Minibinder design against UPF0102 protein DCL14_05130

The target is UPF0102 protein DCL14_05130 from Oscillospiraceae.

Target sequence: MTTREIGAQGETFAAQILQEQGMKILSRNYYTPYGEIDLIVLDKGCIAFVEVKTRRTGSVTRPAEAVDRRKRERIIRSAVCYLMEYPVDLQPRFDVFEIVTKKGKTFSVQFYRYIINAYEVTNDESF

Starting binder sequence: MKVYKYDLEGREVYFYVEEGEEYNEILAVLDGRPVLDLLVPRSKDDEEKVLRVYSIIKLLLRR

Structure prediction before any mutation:
Amino acid sequence: MTTREIGAQGETFAAQILQEQGMKILSRNYYTPYGEIDLIVLDKGCIAFVEVKTRRTGSVTRPAEAVDRRKRERIIRSAVCYLMEYPVDLQPRFDVFEIVTKKGKTFSVQFYRYIINAYEVTNDESF
Amino acid sequence: MKVYKYDLEGREVYFYVEEGEEYNEILAVLDGRPVLDLLVPRSKDDEEKVLRVYSIIKLLLRR
């Protein structure tokens, strides 16, 4: 199974979980000149821009720190693009959906973690 | 190039709009520091687009 196939299955899994929790999927794989946003969802009074991270069990990757500054800047710029195209009166939020898969050839989830407000836009940063 | 100035909770926000053939470039500068650079489709009302970007920046920073 290729990295692309694993990522696509991770995004499908995340979308399914968020829908089961009562969230509405507004967009998947929203492309902009600055990058892609994996999922855009409506969660009560918020519009959440969700980054889906899939990794294998035993990986040394840091879960909460997987979205570095450059990636955050690209996601924030892409979120502005979305909000320009689809104006809403909802509070923007930036979330991370982390998936850990078991070793093997098939997509098999060992566990997942959904991190609400994984990072925030601050006055001291370029976006 | 057009320049628009707004107040954001006591800070100055400047928007620089450079017109292109299909897109305009909007550069937002907060307290002298570039914070956002976007390409938006050309529009008859450049200030309307700037005000929308301004509103989004306010939402993003309000948390």

Nothing here has been measured in the lab: all structures and all effects on binding are a model's predictions.

1. L38I+L61V outperforms the starting design in silico. On the binder's fourth strand, Ile38 keeps the leucine's contacts with target Tyr34 and Val80 and adds Arg77, so a side chain that branches near the backbone may suit this spot. On the binder's helix, the shorter Val61 stays against target Thr122 and Asn123 but gives up Val121 and Phe127. Neither mutation can be credited alone, and both go into the reference, meaning the best design so far, on which each new variant is built.

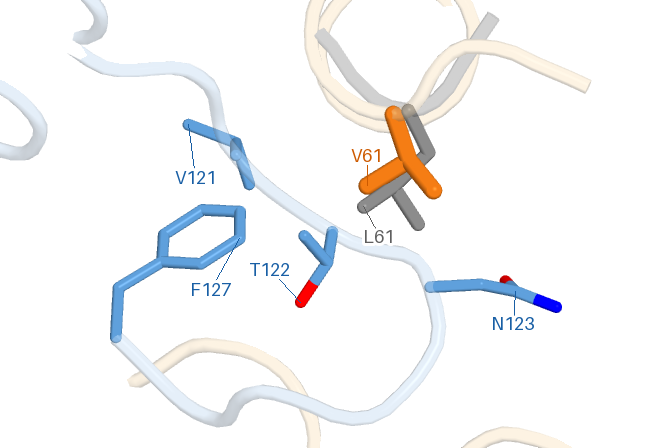
L61V near target Val121, Thr122, Asn123 and Phe127, with the old side chain gray, the new one orange and the target residues blue. In every panel, a dashed line is a polar contact in that particular model; the discussion ignores those that don't recur across predictions.

2. With V61L+R63P, the modelled interaction gets weaker. The restored Leu61 only grazes target Val121, Thr122 and Asn123, and proline at the binder's C-terminus loses the arginine's faint contact with target Asn123. Farther away, binder Ile38 slips off target Arg77, and packing around target Pro33 and Tyr34 thins. That suggests a small shift in how the binder sits. The reference is unchanged.

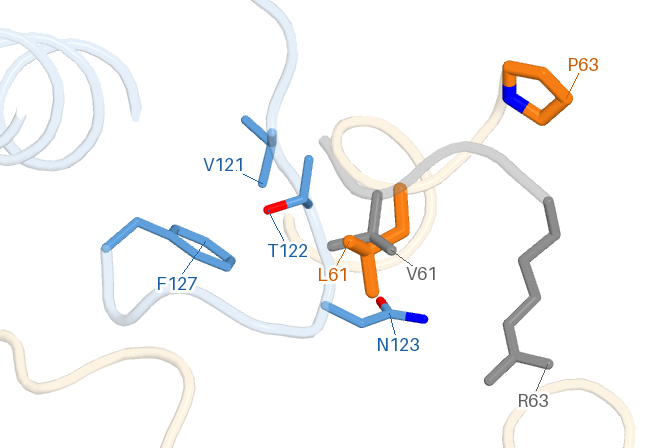
V61L+R63P, shown with target Val121, Thr122, Asn123 and Phe127.

3. V53L+L59K+R63P is favored by the calculation. Lys59, on the binder's helix, preserves the backbone hydrogen bond to target Gln91 and the packing against Pro92, while adding a salt bridge to Asp89. Lysine offers a hydrocarbon stem and a charged tip, which makes it a plausible, though not isolated, source of the gain. Binder Leu53 rests on target Met84 as the valine did, and Pro63 makes no lasting contact. All three mutations carry forward.

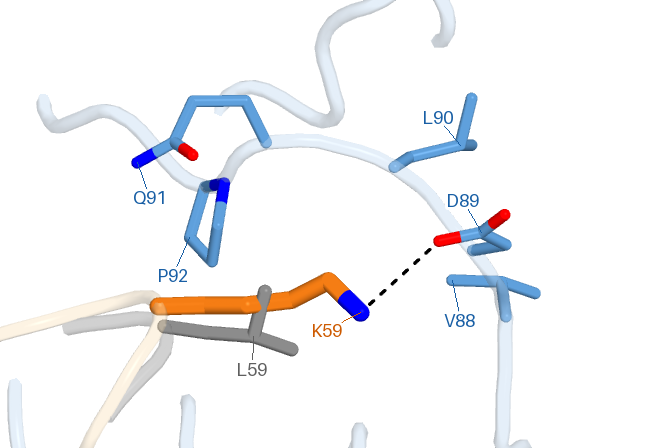
L59K beside target Val88, Asp89, Leu90, Gln91 and Pro92.

4. D37E+K49W+L60T underperforms badly in silico. In the reference, binder Asp37 has a backbone hydrogen bond with target Arg77, Lys49 lies against target Met84, and Leu60 sits on target Pro92 and Phe94. The model cannot place the variant reliably, so there are no new contacts to read. A small, polar threonine may serve that hydrophobic patch poorly, but the bulky tryptophan or longer glutamate could also be responsible. None is kept.

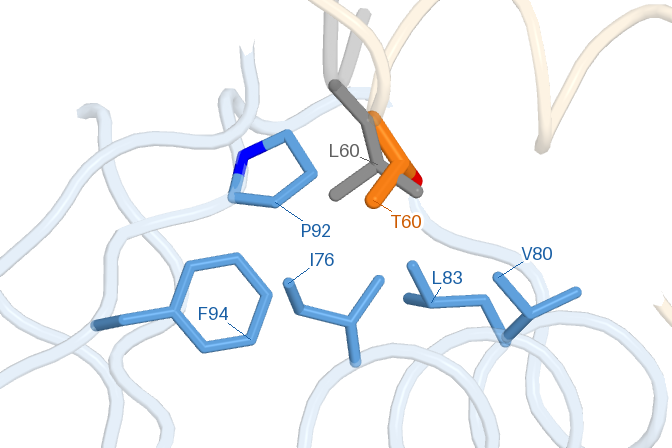
L60T with target Ile76, Val80, Leu83, Pro92 and Phe94.

5. The modelled interface deteriorates sharply with D37E+I38L+L60F. Binder Phe60 reaches beyond target Pro92 and Phe94 to Ile76, Val80 and Leu83, and binder Leu38 adds target Cys81. However, Glu37 loses the backbone hydrogen bond to target Arg77, and binder Pro34 loses its own to target Ser126. One reading is that the larger ring gains packing at the cost of displacing the strand, although D37E is also common to this variant and the previous one. The reference stands.

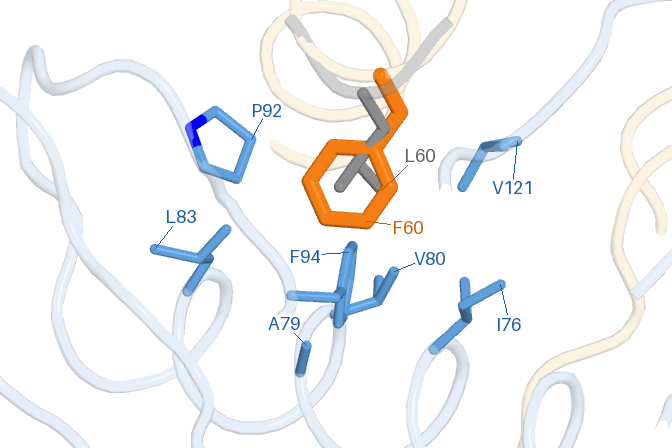
L60F among target Ile76, Ala79, Val80, Leu83, Pro92, Phe94 and Val121.

6. V40L+K49Q+V61L makes the modelled interaction stronger. Leu40, on the binder's fourth strand, extends from target Met84 to Cys81, while binder Gln49 largely withdraws from Met84. Leu61 only brushes target Val121, Thr122 and Asn123, but its neighbor Leu60 regains target Val121. The longer hydrophobic side chain at 40 is a reasonable explanation, and V61L has now appeared in both a losing and a winning combination, leaving its own effect unclear. This variant becomes the reference.

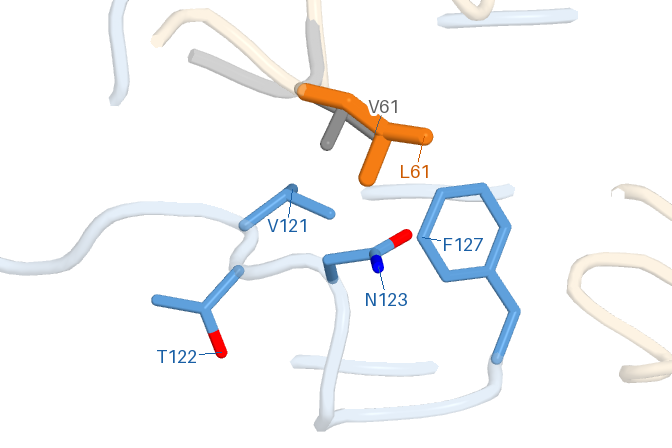
V61L next to target Val121, Thr122, Asn123 and Phe127.

7. L36Y+I56F+K59N is strongly disfavored by the calculation. No dependable bound arrangement emerges, so only the old contacts offer clues. Binder Leu36 lies against target Val80 and Phe127, and binder Ile56 against target Val80, Leu83 and Met84. Two aromatic rings might crowd that shared surface, while a short, neutral asparagine cannot reproduce the salt bridge from Lys59 to target Asp89. The variant is dropped.

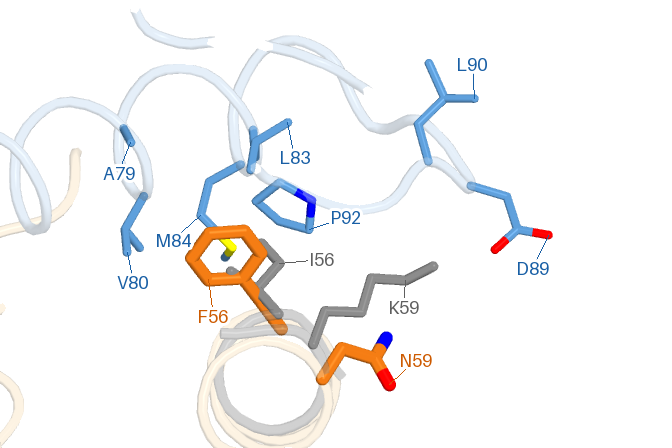
I56F+K59N with target Ala79, Val80, Leu83, Met84, Asp89, Leu90 and Pro92.

8. With I38F+K59R, the modelled interaction gets much weaker. Binder Phe38 keeps target Val80 but loses Tyr34 and Arg77, so the larger residue actually covers less. Binder Arg59 hydrogen bonds to the backbone of target Val88 and Leu90 in place of the Asp89 salt bridge, and binder Val35 loses its main-chain hydrogen bond with target Phe127. A new salt bridge from binder Asp37 to target Arg77 apparently cannot compensate. Neither mutation is retained.

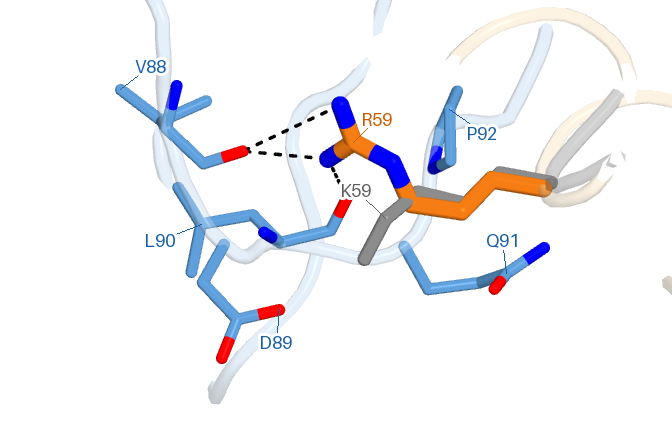
K59R alongside target Val88, Asp89, Leu90, Gln91 and Pro92.

9. R33L+R52V+I56L underperforms the reference in silico. On the binder's helix, Val52 still touches target Met84 but cannot hydrogen bond to its backbone as the arginine does. Leu56 meets the same target residues as the isoleucine, and Leu33 on the binder's strand settles against target Asp124 and Glu125. The missing hydrogen bond and a greasy side chain beside two acids are both possible costs. The reference stays.

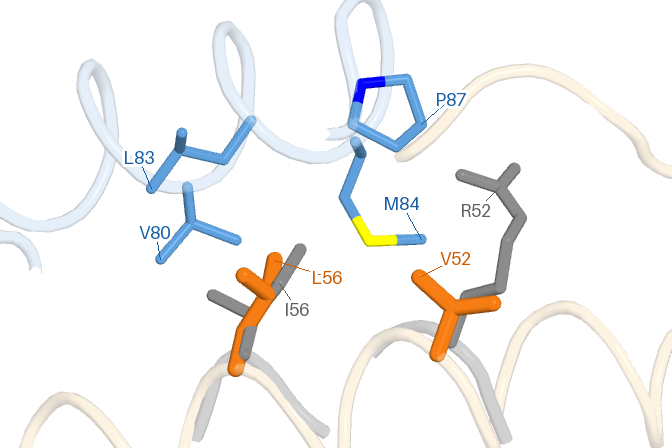
I56L+R52V near target Val80, Leu83, Met84 and Pro87.

10. The modelled interface improves with R11M+V35I+Y54K. Binder Ile35 keeps the main-chain hydrogen bond with target Phe127 and now packs against that residue too, plausibly through its extra carbon. Met11, on the binder's second strand, makes only glancing contact with target Asn123, and position 54 has no persistent target contact before or after. Ile35 offers the most direct explanation, though indirect effects of the others cannot be excluded. All three join the reference.

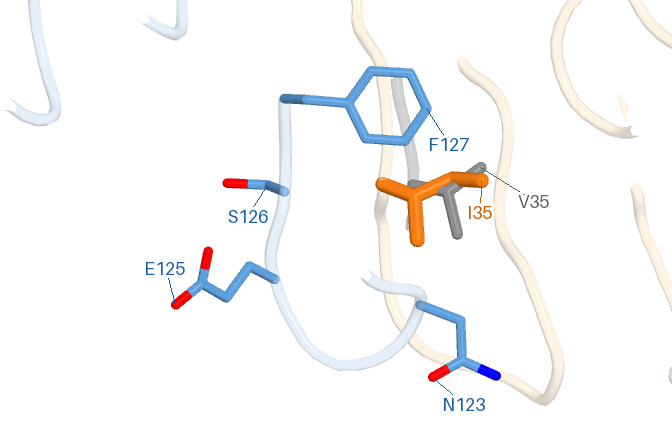
V35I with target Asn123, Glu125, Ser126 and Phe127.

11. G20E+L39P+L51D is heavily disfavored by the calculation. Binder Pro39 touches target Tyr34 but loses the backbone hydrogen bond to it, and adjacent Ile38 comes away from target Arg77. Proline lacks an amide hydrogen and fits poorly in strands, which could explain both changes. Binder positions 20 and 51 make no sustained target contact, so any cost there is probably indirect. These mutations are discarded.

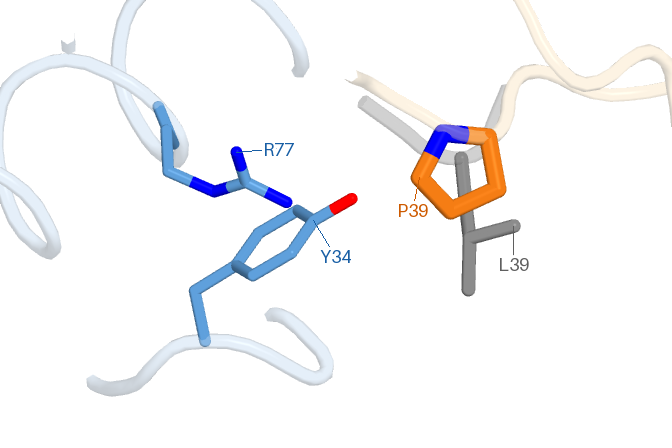
L39P beside target Tyr34 and Arg77.

12. D37S+L40S+L60M leaves the modelled interaction far weaker. Binder Ser37 preserves the backbone hydrogen bond to target Arg77, and Met60 adds target Ala79 and Val80 to the leucine's contacts. Ser40, however, loses target Met84, and binder Ile38 loses target Arg77. Removing hydrophobic cover from Met84 is a likely contributor, and again a wider reach at position 60 fails to rescue a variant. The reference is retained.

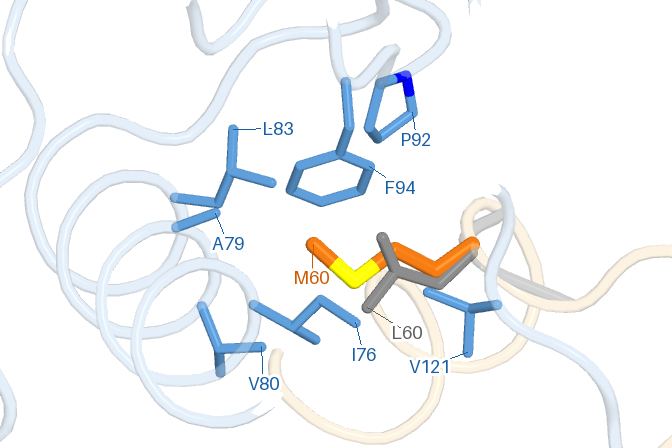
L60M among target Ile76, Ala79, Val80, Leu83, Pro92, Phe94 and Val121.

13. With M11L+I38V+R52Y, the modelled interface deteriorates. Binder Val38, a carbon shorter than isoleucine, holds target Tyr34 but loses Arg77 and Val80, suggesting that branching alone is not enough here. Binder Tyr52 trades the hydrogen bond to the backbone of target Met84 for bonds to the backbone of Leu83 and Val88, and gains packing against Pro87. Leu11 loses the methionine's light touch on target Asn123. Nothing carries forward.

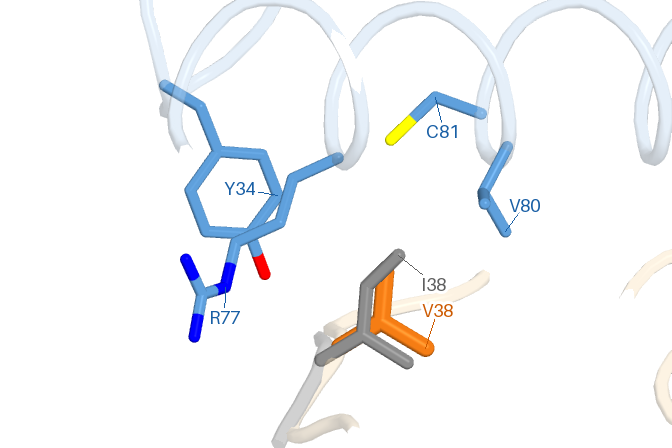
I38V with target Tyr34, Arg77, Val80 and Cys81.

14. L53I+L61F+R62E is disfavored by the calculation. Binder Phe61 adds target Val121 and Phe127 to the leucine's contacts, Glu62 gains a backbone hydrogen bond to target Gln91, and Ile53 stays on target Met84. Binder Ile35 does lose its packing against target Phe127, but the contacts mostly grow and do not clearly explain the result. The reference remains in place.

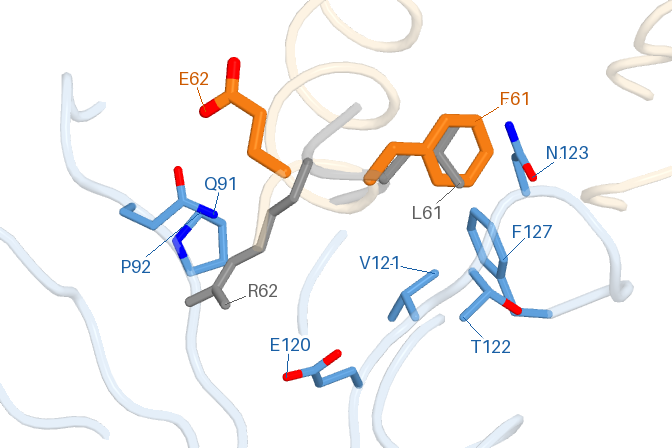
L61F+R62E near target Gln91, Pro92, Glu120, Val121, Thr122, Asn123 and Phe127.

15. L39K+K44P+P63R performs about the same as the reference in silico. Binder Lys39 keeps the backbone hydrogen bond to target Tyr34, consistent with the main chain mattering more than the side chain at this position. Pro44 sits in a binder loop without lasting target contact, and Arg63 only skims target Glu120. With no clear gain, the variant is not adopted.

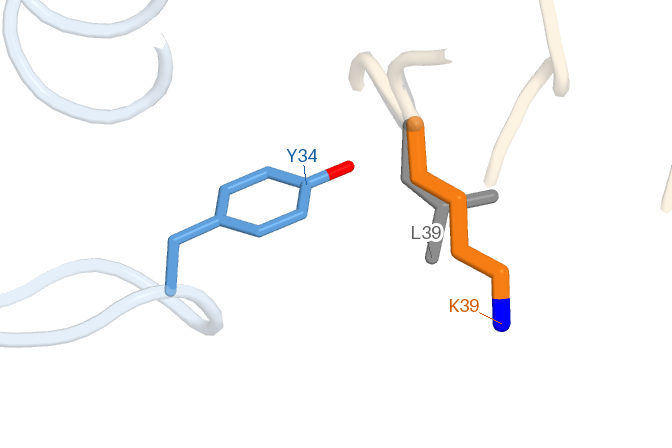
L39K next to target Tyr34.

16. I38T+R52G+I56T underperforms by a wide margin in silico. Binder Thr38 hydrogen bonds to target Tyr34 but gives up the isoleucine's packing there and against Arg77 and Val80. Gly52 loses the hydrogen bond and nearly all contact with target Met84, and binder Thr56 also leaves that methionine, resting on target Val80 and Leu83. The salt bridge from binder Lys59 to target Asp89 disappears too. Smaller side chains appear to leave the target's helix poorly covered, and the variant is set aside.

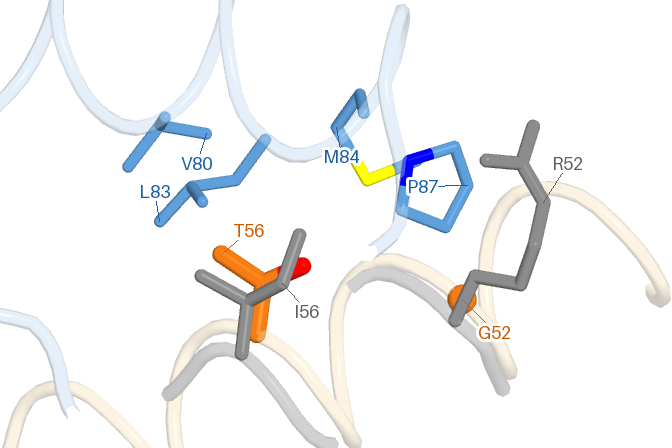
I56T+R52G with target Val80, Leu83, Met84 and Pro87.

The best design overall is variant 10, whose modelled interaction is far stronger than that of the start and whose interface is predicted with confidence. It carries R11M+V35I+L38I+V40L+K49Q+V53L+Y54K+L59K+R63P, with position 61 back at its original leucine.

Final binder sequence: MKVYKYDLEGMEVYFYVEEGEEYNEILAVLDGRPILDILLPRSKDDEEQVLRLKSIIKKLLRP

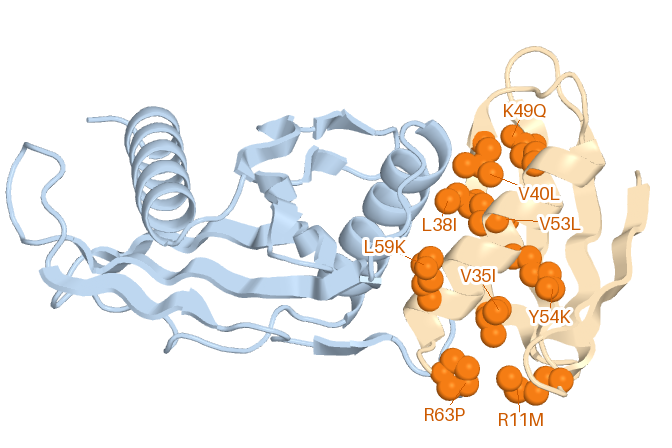
The final complex, with the target pale blue, the binder pale orange and the side chains that differ from the start as orange spheres.

The predictions favor a binder that covers this target's hydrophobic surface with medium-sized aliphatic side chains from one strand and one helix. On the strand, that means isoleucine at 38 against target Tyr34, Arg77 and Val80, leucine at 40 against target Met84, and Ile35 and Leu36 against target Phe127. On the helix, Leu53 and Ile56 cover target Met84, Ile57 meets target Phe127, Leu60 sits on target Pro92, Phe94 and Val121, and Leu61 lies along target Thr122 and Asn123.

Around that core, the favored polar side chains are lysine at 59, pairing with target Asp89, and arginines at 52 and 33, reaching the target backbone at Met84 and Asn123. Binder positions 35, 37 and 39 need residues that preserve their backbone hydrogen bonds with target Phe127, Arg77 and Tyr34. Position 39 appears to accept lysine as readily as leucine.

The calculations argue against proline at binder position 39, glutamate at 37, small or polar replacements at 38, 40, 56 and 60, the loss of Arg52, and aromatic rings at 36, 38, 56, 60 and 61. All of these come bundled with other mutations, so each is a warning whose individual weight is uncertain. Several losing variants gain contacts, which suggests that extra packing is most likely to help predicted binding when the existing hydrogen bonds and aliphatic fit survive.